# Substitutions in a minibinder against an Enterobacteriaceae prophage protein

The target was a prophage protein from Enterobacteriaceae.

Target sequence: MKTFKSLTLEPEIAFRQIAVMIESGLIFSVVDGEDSSDLSDCIFHLAMQYAEAAHDYARESRKNENSSRNA

Starting binder: SETLEEKLFRRGFKVLIEDLNRLVDENAGSEDEEAVEKVAASLALRLFRSMVELGLYEILKEEAKKYYPKLGPRFKKIVERVYDKVVKEKEN

Computed backbone of the complex, before any changes:
């Protein structure tokens, strides 16, 4: 089983990983303390960055597919 | 060395497990005991599943082993049950 050490940008996997990151942030937001607040913020920011990267990847893949049809 | 997500989840595991252990212990024998234990079990289960799905199973094993001996008797049983459930889910 691969660890979360390298993020794939393929949409199907990325969407699932983002959903799980959001779930984790919500879990951390339930516990008391300033550390739990920082943890949820960090996870949500990571999910946002991941979503932007996956979006850019999907957009670029679509441009490449359209370009190859012009051959 | 360790990635940002590995560091975050080690810290998150510690915070959650210590908080839930305290909460369960504080409510032992009270009228809220059962409700608190159900919430603690639900949150632990959701975290352990998330860690497995994010590819952090090795971190989950390390942290569970580290904290298990430090837990009070009620929450220790909860963690055993939840951990075994998640391990079985991963094997399927």
């Amino acid at each position: 089983m691969k660890t979360f050490k390298s993020l794939t940008l393929e949409p199907e996997i990325a969407f699932r990983q983002i959903a799980v990151m959001i779930e984790s942030g919500l879990i951390f937001s339930v516990v008391d303390g300033e550390d739990s607040s920082d943890l949820s913020d960090c996870i949500f920011h990571l999910a946002m960055q991941y979503a932007e990267a996956a979006h850019d990847y999907a957009r670029e893949s679509r441009k490449n597919e359209n370009s190859s049809r012009n051959a | 060395s360790e990635t940002l997500e590995e560091k975050l989840f080690r810290r998150g595991f510690k915070v959650l497990i210590e908080d839930l252990n305290r909460l369960v212990d504080e409510n032992a024998g009270s009228e809220d005991e059962e409700a608190v234990e159900k919430v603690a079990a639900s949150l632990a289960l959701r975290l352990f599943r998330s860690m497995v799905e994010l590819g952090l199973y090795e971190i989950l094993k390390e942290e569970a082993k580290k904290y298990y001996p430090k837990l009070g008797p009620r929450f220790k049983k909860i963690v055993e049950r939840v951990y075994d459930k998640v391990v079985k889910e991963k094997e399927n």

All structures and binding outcomes described here were computed, and none was measured.

## 1. E53N and L54W

The first mutant combined E53N and L54W in binder helix 2. In the starting design, the initial reference, Glu53 formed a salt bridge with target Arg16 and touched Val20, while Leu54 lay against target Phe4, Gln17 and Val20. Predicted binding was greatly reduced, and no reliable complex emerged. The lost charge pair, the bulky indole or both could have been responsible.

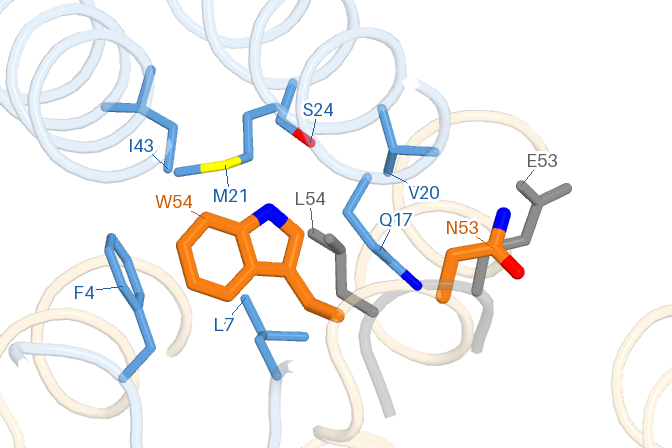
E53N and L54W near target Phe4, Gln17 and Val20, with old side chains gray, new ones orange and target residues blue. Throughout, dashed lines are the polar contacts of just the one model drawn; the text counts only contacts that most of the models share.

## 2. L20G

L20G removed a helix 1 side chain that had no persistent target contact. Predicted binding improved, and this mutant became the reference. Gly20 made no steady contact either, but binder Arg22 gained a salt bridge to target Asp32, while binder Leu16 left target Ile27. The effect was presumably indirect, perhaps a small adjustment of the helix.

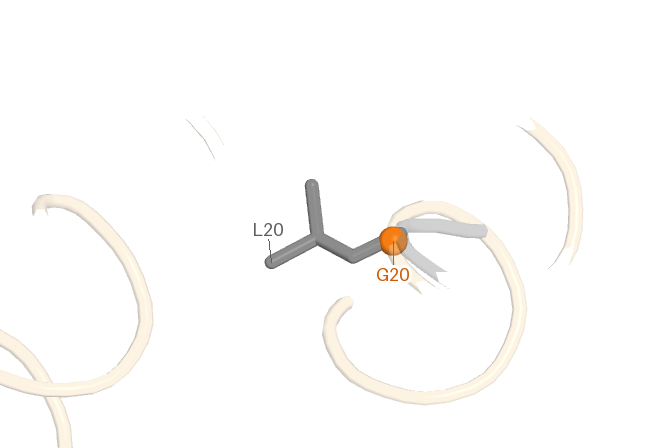
L20G, with no target residue near enough to be drawn.

## 3. L54S

L54S replaced the leucine that now rested on target Gln17, Val20 and Met21. The mutant was expected to be a much weaker binder. It could not be placed on the target with confidence, probably because a small, polar serine could not cover this largely hydrophobic patch.

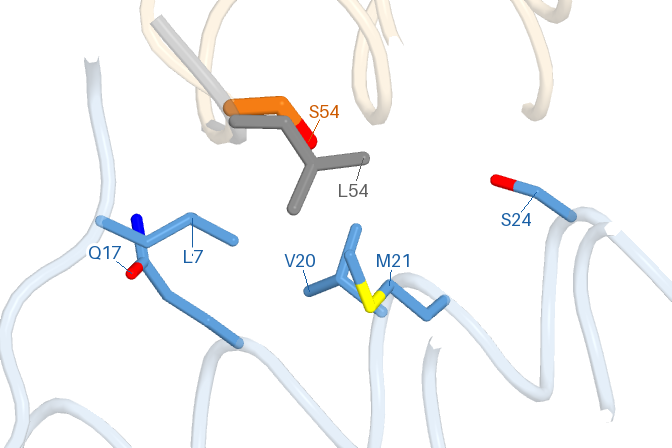
L54S superposed on the reference pose, beside target Gln17, Val20 and Met21.

## 4. R46K

In helix 2, R46K exchanged an arginine that paired with target Glu23 and leaned on Ile27. Predicted binding was essentially unchanged, and the reference kept arginine. Lys46 retained the Ile27 contact without the salt bridge, and binder Glu6 also lost its pairing with target Lys5. Neither ion pair therefore seemed essential.

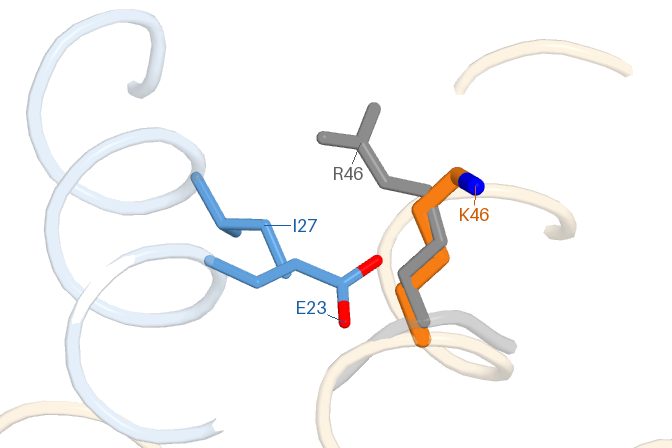
R46K beside target Glu23 and Ile27.

## 5. R46F

R46F put an aromatic ring in place of the same arginine, next to target Glu23 and Ile27. Predicted binding fell sharply, leaving no dependable pose. Since lysine had been tolerated without the salt bridge, the likely problem was a rigid, uncharged ring where a flexible, positive chain had suited the nearby carboxylate.

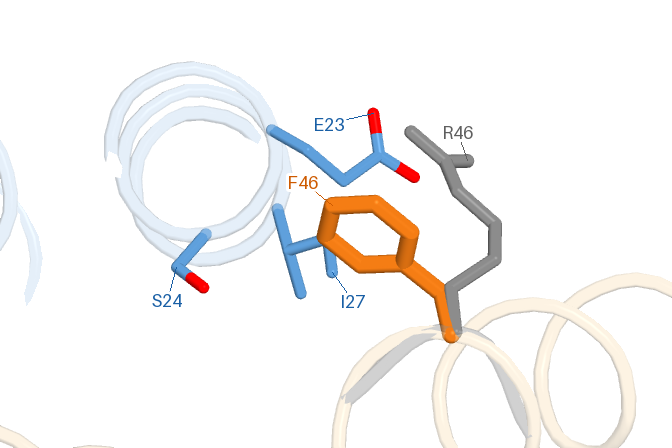
R46F overlaid on the reference pose, with target Glu23, Ser24 and Ile27.

## 6. L8F

L8F enlarged a helix 1 residue seated against target Leu39, Cys42 and Ile43. The result was expected to be a weaker binder. Phe8 kept those partners and reached target Phe28, and binder Val15 gained contact with target Leu39. However, binder Glu6 and Arg11 lost their salt bridges to target Lys5 and Asp38, respectively. Accommodating the ring may have displaced the helix.

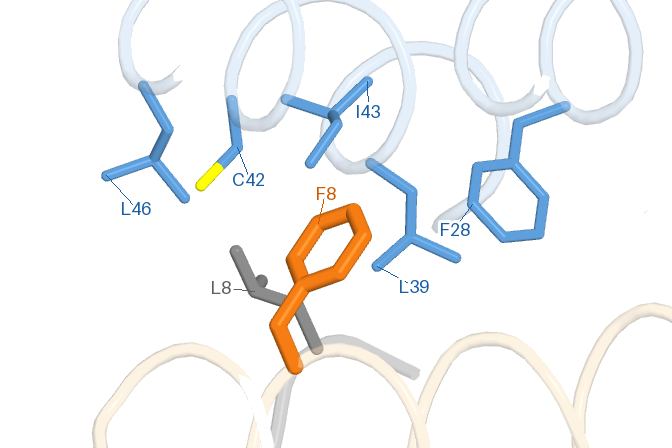
L8F among target Phe28, Leu39, Cys42 and Ile43.

## 7. L54Y

L54Y changed the binder leucine covering target Gln17, Val20 and Met21. Predicted binding was severely reduced, with no convincing bound arrangement. Taken with serine and, less cleanly, tryptophan, this suggested a site suited to a medium-sized aliphatic side chain.

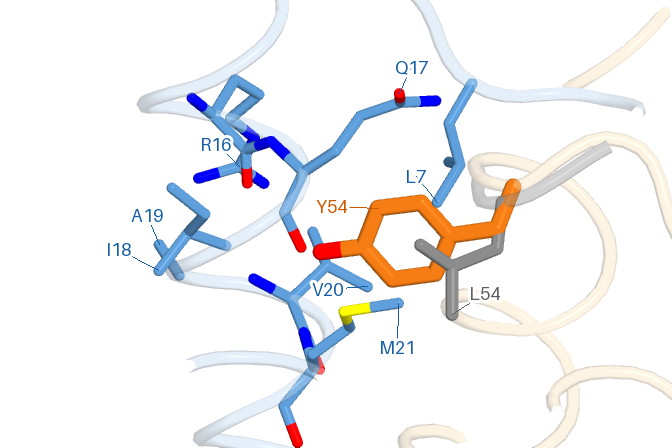
L54Y placed on the reference pose, near target Gln17, Val20 and Met21.

## 8. L43W

The helix 2 substitution L43W replaced a leucine touching target Val30. Predicted binding was reduced. Trp43 reached target Val31 as well as Val30, and binder Ser50 gained a hydrogen bond to target Ser24, while binder Glu6 parted from target Lys5. These contacts did not readily explain the decline, since R46K had lost the same ion pair harmlessly.

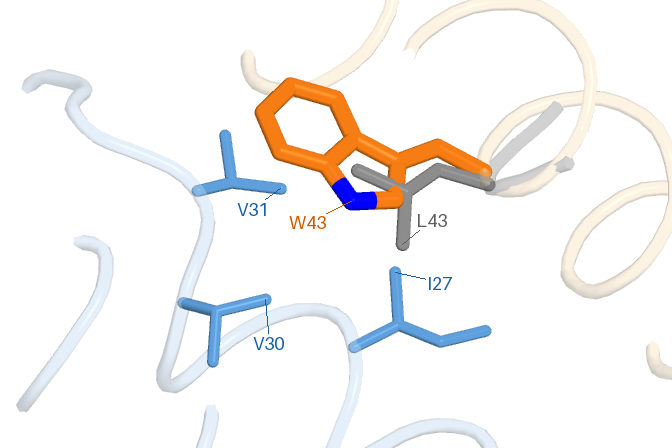
L43W next to target Ile27, Val30 and Val31.

## 9. L8I and L23K

This mutant paired L8I with L23K, both in helix 1. Leu8 had contacted target Leu39, Cys42 and Ile43, whereas Leu23 had no lasting target partner. The mutant was expected to be a much stronger binder and became the reference.

Ile8 kept only Cys42, while Lys23 lay against target Asp32 and formed a salt bridge with it. Binder Arg22 gave up its own bridge to Asp32, and binder Arg11 lost its bridge to target Asp38. A lysine well placed against the acidic loop was a plausible explanation, but neither substitution was tested alone.

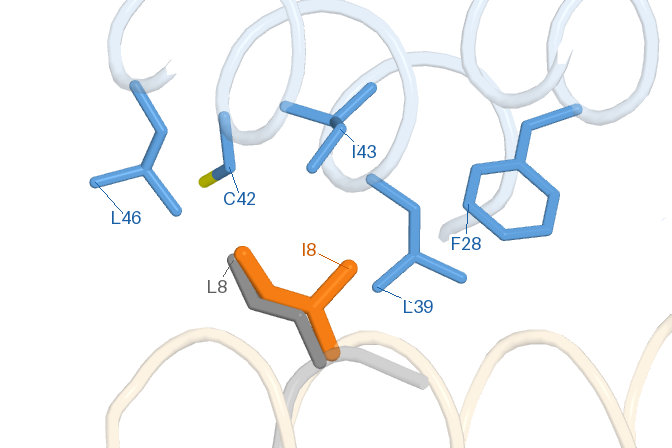
L8I with target Leu39, Cys42 and Ile43.

## 10. V15F

V15F replaced a helix 1 valine that only grazed target Val31, Asp32, Gly33, Asp35, Ser36 and Leu39. Predicted binding declined. Phe15 pressed against target Gly33, Glu34, Ser36 and Leu39, but binder Arg11 lost a salt bridge to target Asp35, and binder Asp19 lost a hydrogen bond to the backbone of target Asp32. The ring probably crowded the loop away from these polar partners.

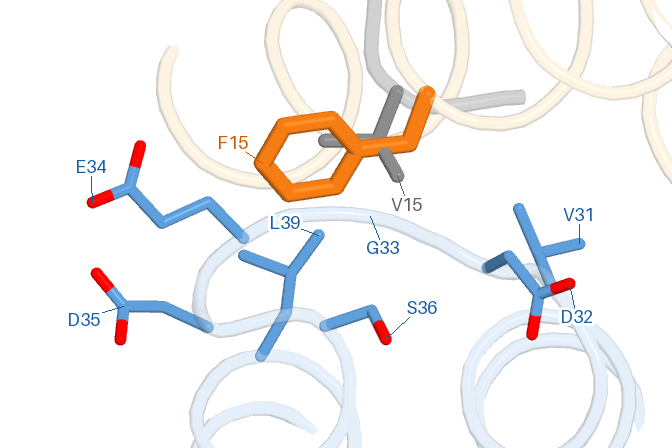
V15F facing target Gly33, Glu34, Ser36 and Leu39.

## 11. S50A

S50A removed a hydroxyl from helix 2, where Ser50 lightly brushed target Val20, Glu23, Ser24 and Ile27. Predicted binding stayed about level, and the substitution was not kept. Ala50 skimmed Val20 and Ser24, and binder Arg11 settled against target Asp35. The hydroxyl apparently contributed little.

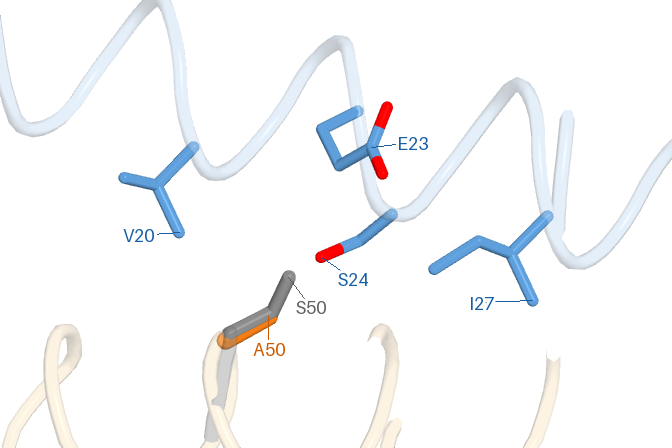
S50A opposite target Val20, Glu23, Ser24 and Ile27.

## 12. V15I

V15I added a carbon to the binder valine lying loosely against the target loop around Asp32. There was little change in predicted binding, so valine stayed. Ile15 contacted target Val31 and Ser36 without disrupting neighbouring interactions, suggesting room for modest growth but little reward for it.

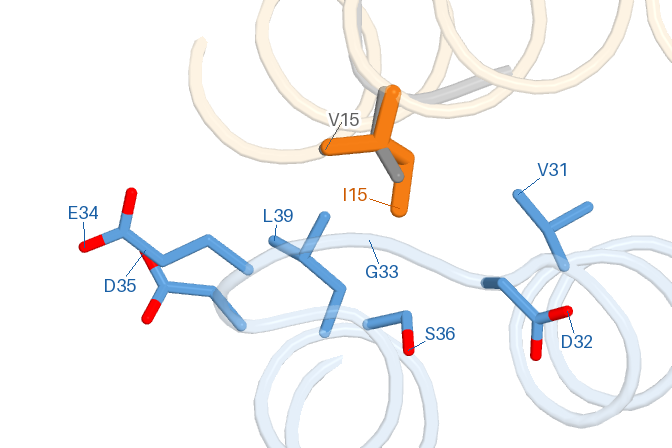
V15I near target Val31, Asp32 and Ser36.

## 13. E5M

Near the start of helix 1, E5M replaced a glutamate that touched only target Phe4. Predicted binding improved, making this mutant the reference.

Met5 nestled among target Phe4, Met21, Ile43 and Leu46, and its backbone hydrogen-bonded to that of target Thr3. Binder Leu4 gained a similar bond to target Lys2, and binder Thr3 met target Lys2 and Phe4. A nonpolar side chain probably suited this hydrophobic pocket better than a carboxylate, letting the two N-terminal segments draw together.

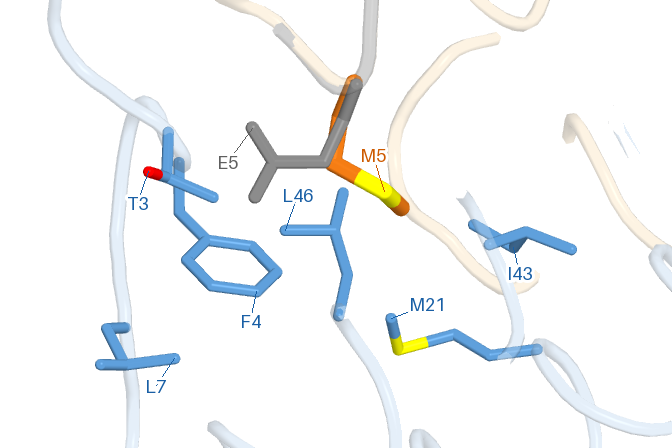
E5M among target Thr3, Phe4, Met21, Ile43 and Leu46.

## 14. L16R

L16R introduced a charge into helix 1, where leucine had rested on target Val31. A far weaker binder was predicted, and no trustworthy complex was obtained. Despite the acidic loop nearby, the immediate surroundings were hydrophobic, and burying a guanidinium group there was probably costly.

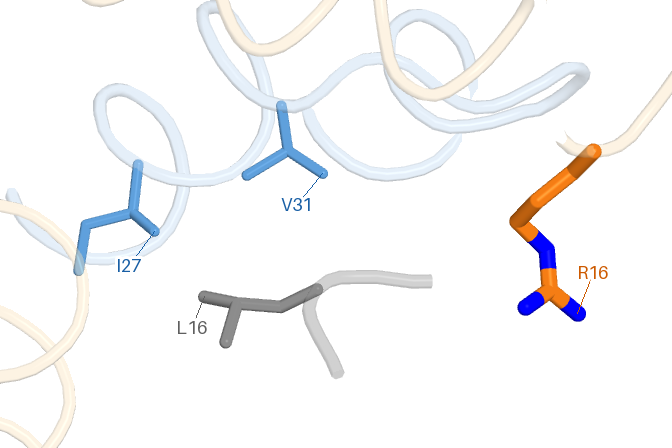
L16R superposed on the reference pose, beside target Ile27 and Val31.

## 15. V15N

V15N put a polar amide in place of the binder valine bordering the target's acidic loop. Predicted binding was about the same, and the reference stood. Asn15 hydrogen-bonded to target Asp35 and binder Leu47 reached target Ile27, but binder Arg22 lost a hydrogen bond to the backbone of target Asp32. The gains and the loss may have cancelled.

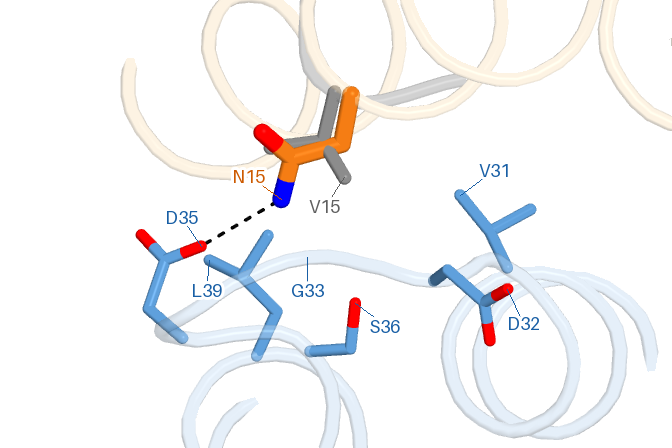
V15N alongside target Asp32, Asp35 and Ser36.

## 16. M5V and R11H

M5V and R11H came together in helix 1. Met5 had contacted target Phe4, Met21, Ile43 and Leu46, while Arg11 paired with target Asp35 and touched Leu39. Predicted binding hardly moved, and neither substitution was carried forward.

Val5 kept Phe4 and the backbone bond to target Thr3, and His11 kept only Leu39. Unless the substitutions offset each other, methionine's reach probably mattered less than nonpolar character and backbone pairing.

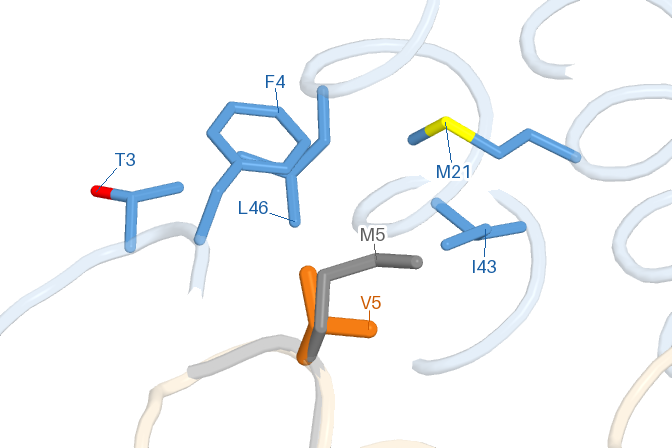
M5V with target Thr3, Phe4, Met21, Ile43 and Leu46.

## 17. L4E

L4E replaced a helix 1 leucine that touched target Met1 and Leu46 and shared a backbone hydrogen bond with target Lys2. Predicted binding was effectively unchanged, and leucine was retained. Glu4 traded those interactions for a salt bridge to target Lys5, and binder Thr3 lost its packing. Meanwhile, binder Met5, Ile8 and Arg11 picked up target Leu7, Ile43 and Asp38, respectively. This edge of the interface seemed able to adopt comparable alternative arrangements.

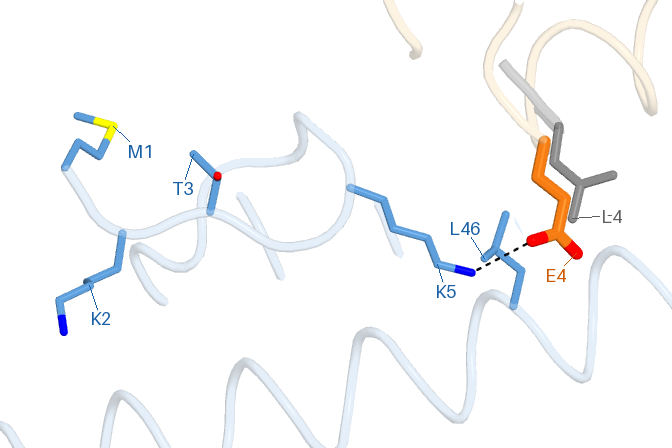
L4E near target Met1, Lys2, Lys5 and Leu46.

## The final design and the target's preferences

The best design was mutant 13, which carried E5M, L8I, L20G and L23K and was expected to be a much stronger binder than the starting design.

Final sequence: SETLMEKIFRRGFKVLIEDGNRKVDENAGSEDEEAVEKVAASLALRLFRSMVELGLYEILKEEAKKYYPKLGPRFKKIVERVYDKVVKEKEN

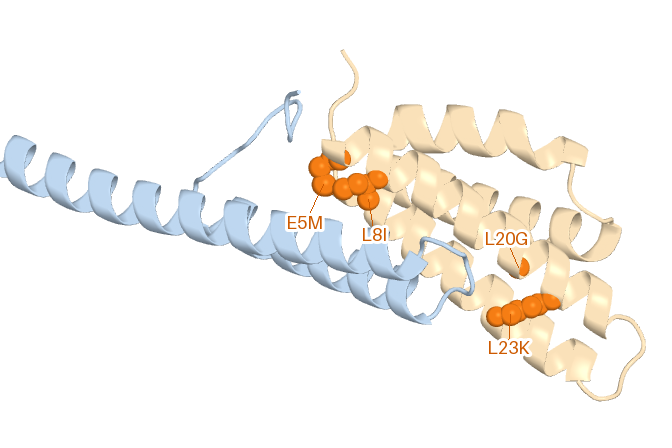
The final complex, with the target pale blue, the binder pale orange and side chains differing from the start as orange spheres.

The predictions favored a closely fitted hydrophobic centre. Binder Leu54 against target Val20 and Met21 tolerated none of the replacements tried, and binder Leu16 against target Val31 did not tolerate arginine. Binder Phe9 and Leu47 covered target Phe28 but were never varied. A nonpolar residue was preferred at binder position 5, with backbone pairing to target Thr3, and an aliphatic one at position 8.

Around that centre, the predictions favored arginine or lysine at binder position 46, near target Glu23, and glycine over leucine at position 20. Binder Lys23 facing target Asp32 belonged to the largest predicted gain, though only in company with Ile8. Binder positions 4 and 50 accepted the changes tried, and position 15 accepted valine, isoleucine or asparagine.

The predictions argued against aromatic rings at binder positions 8, 15, 43, 46 and 54, serine at 54 and arginine at 16. Extra contact from a larger side chain was no guarantee of better predicted binding.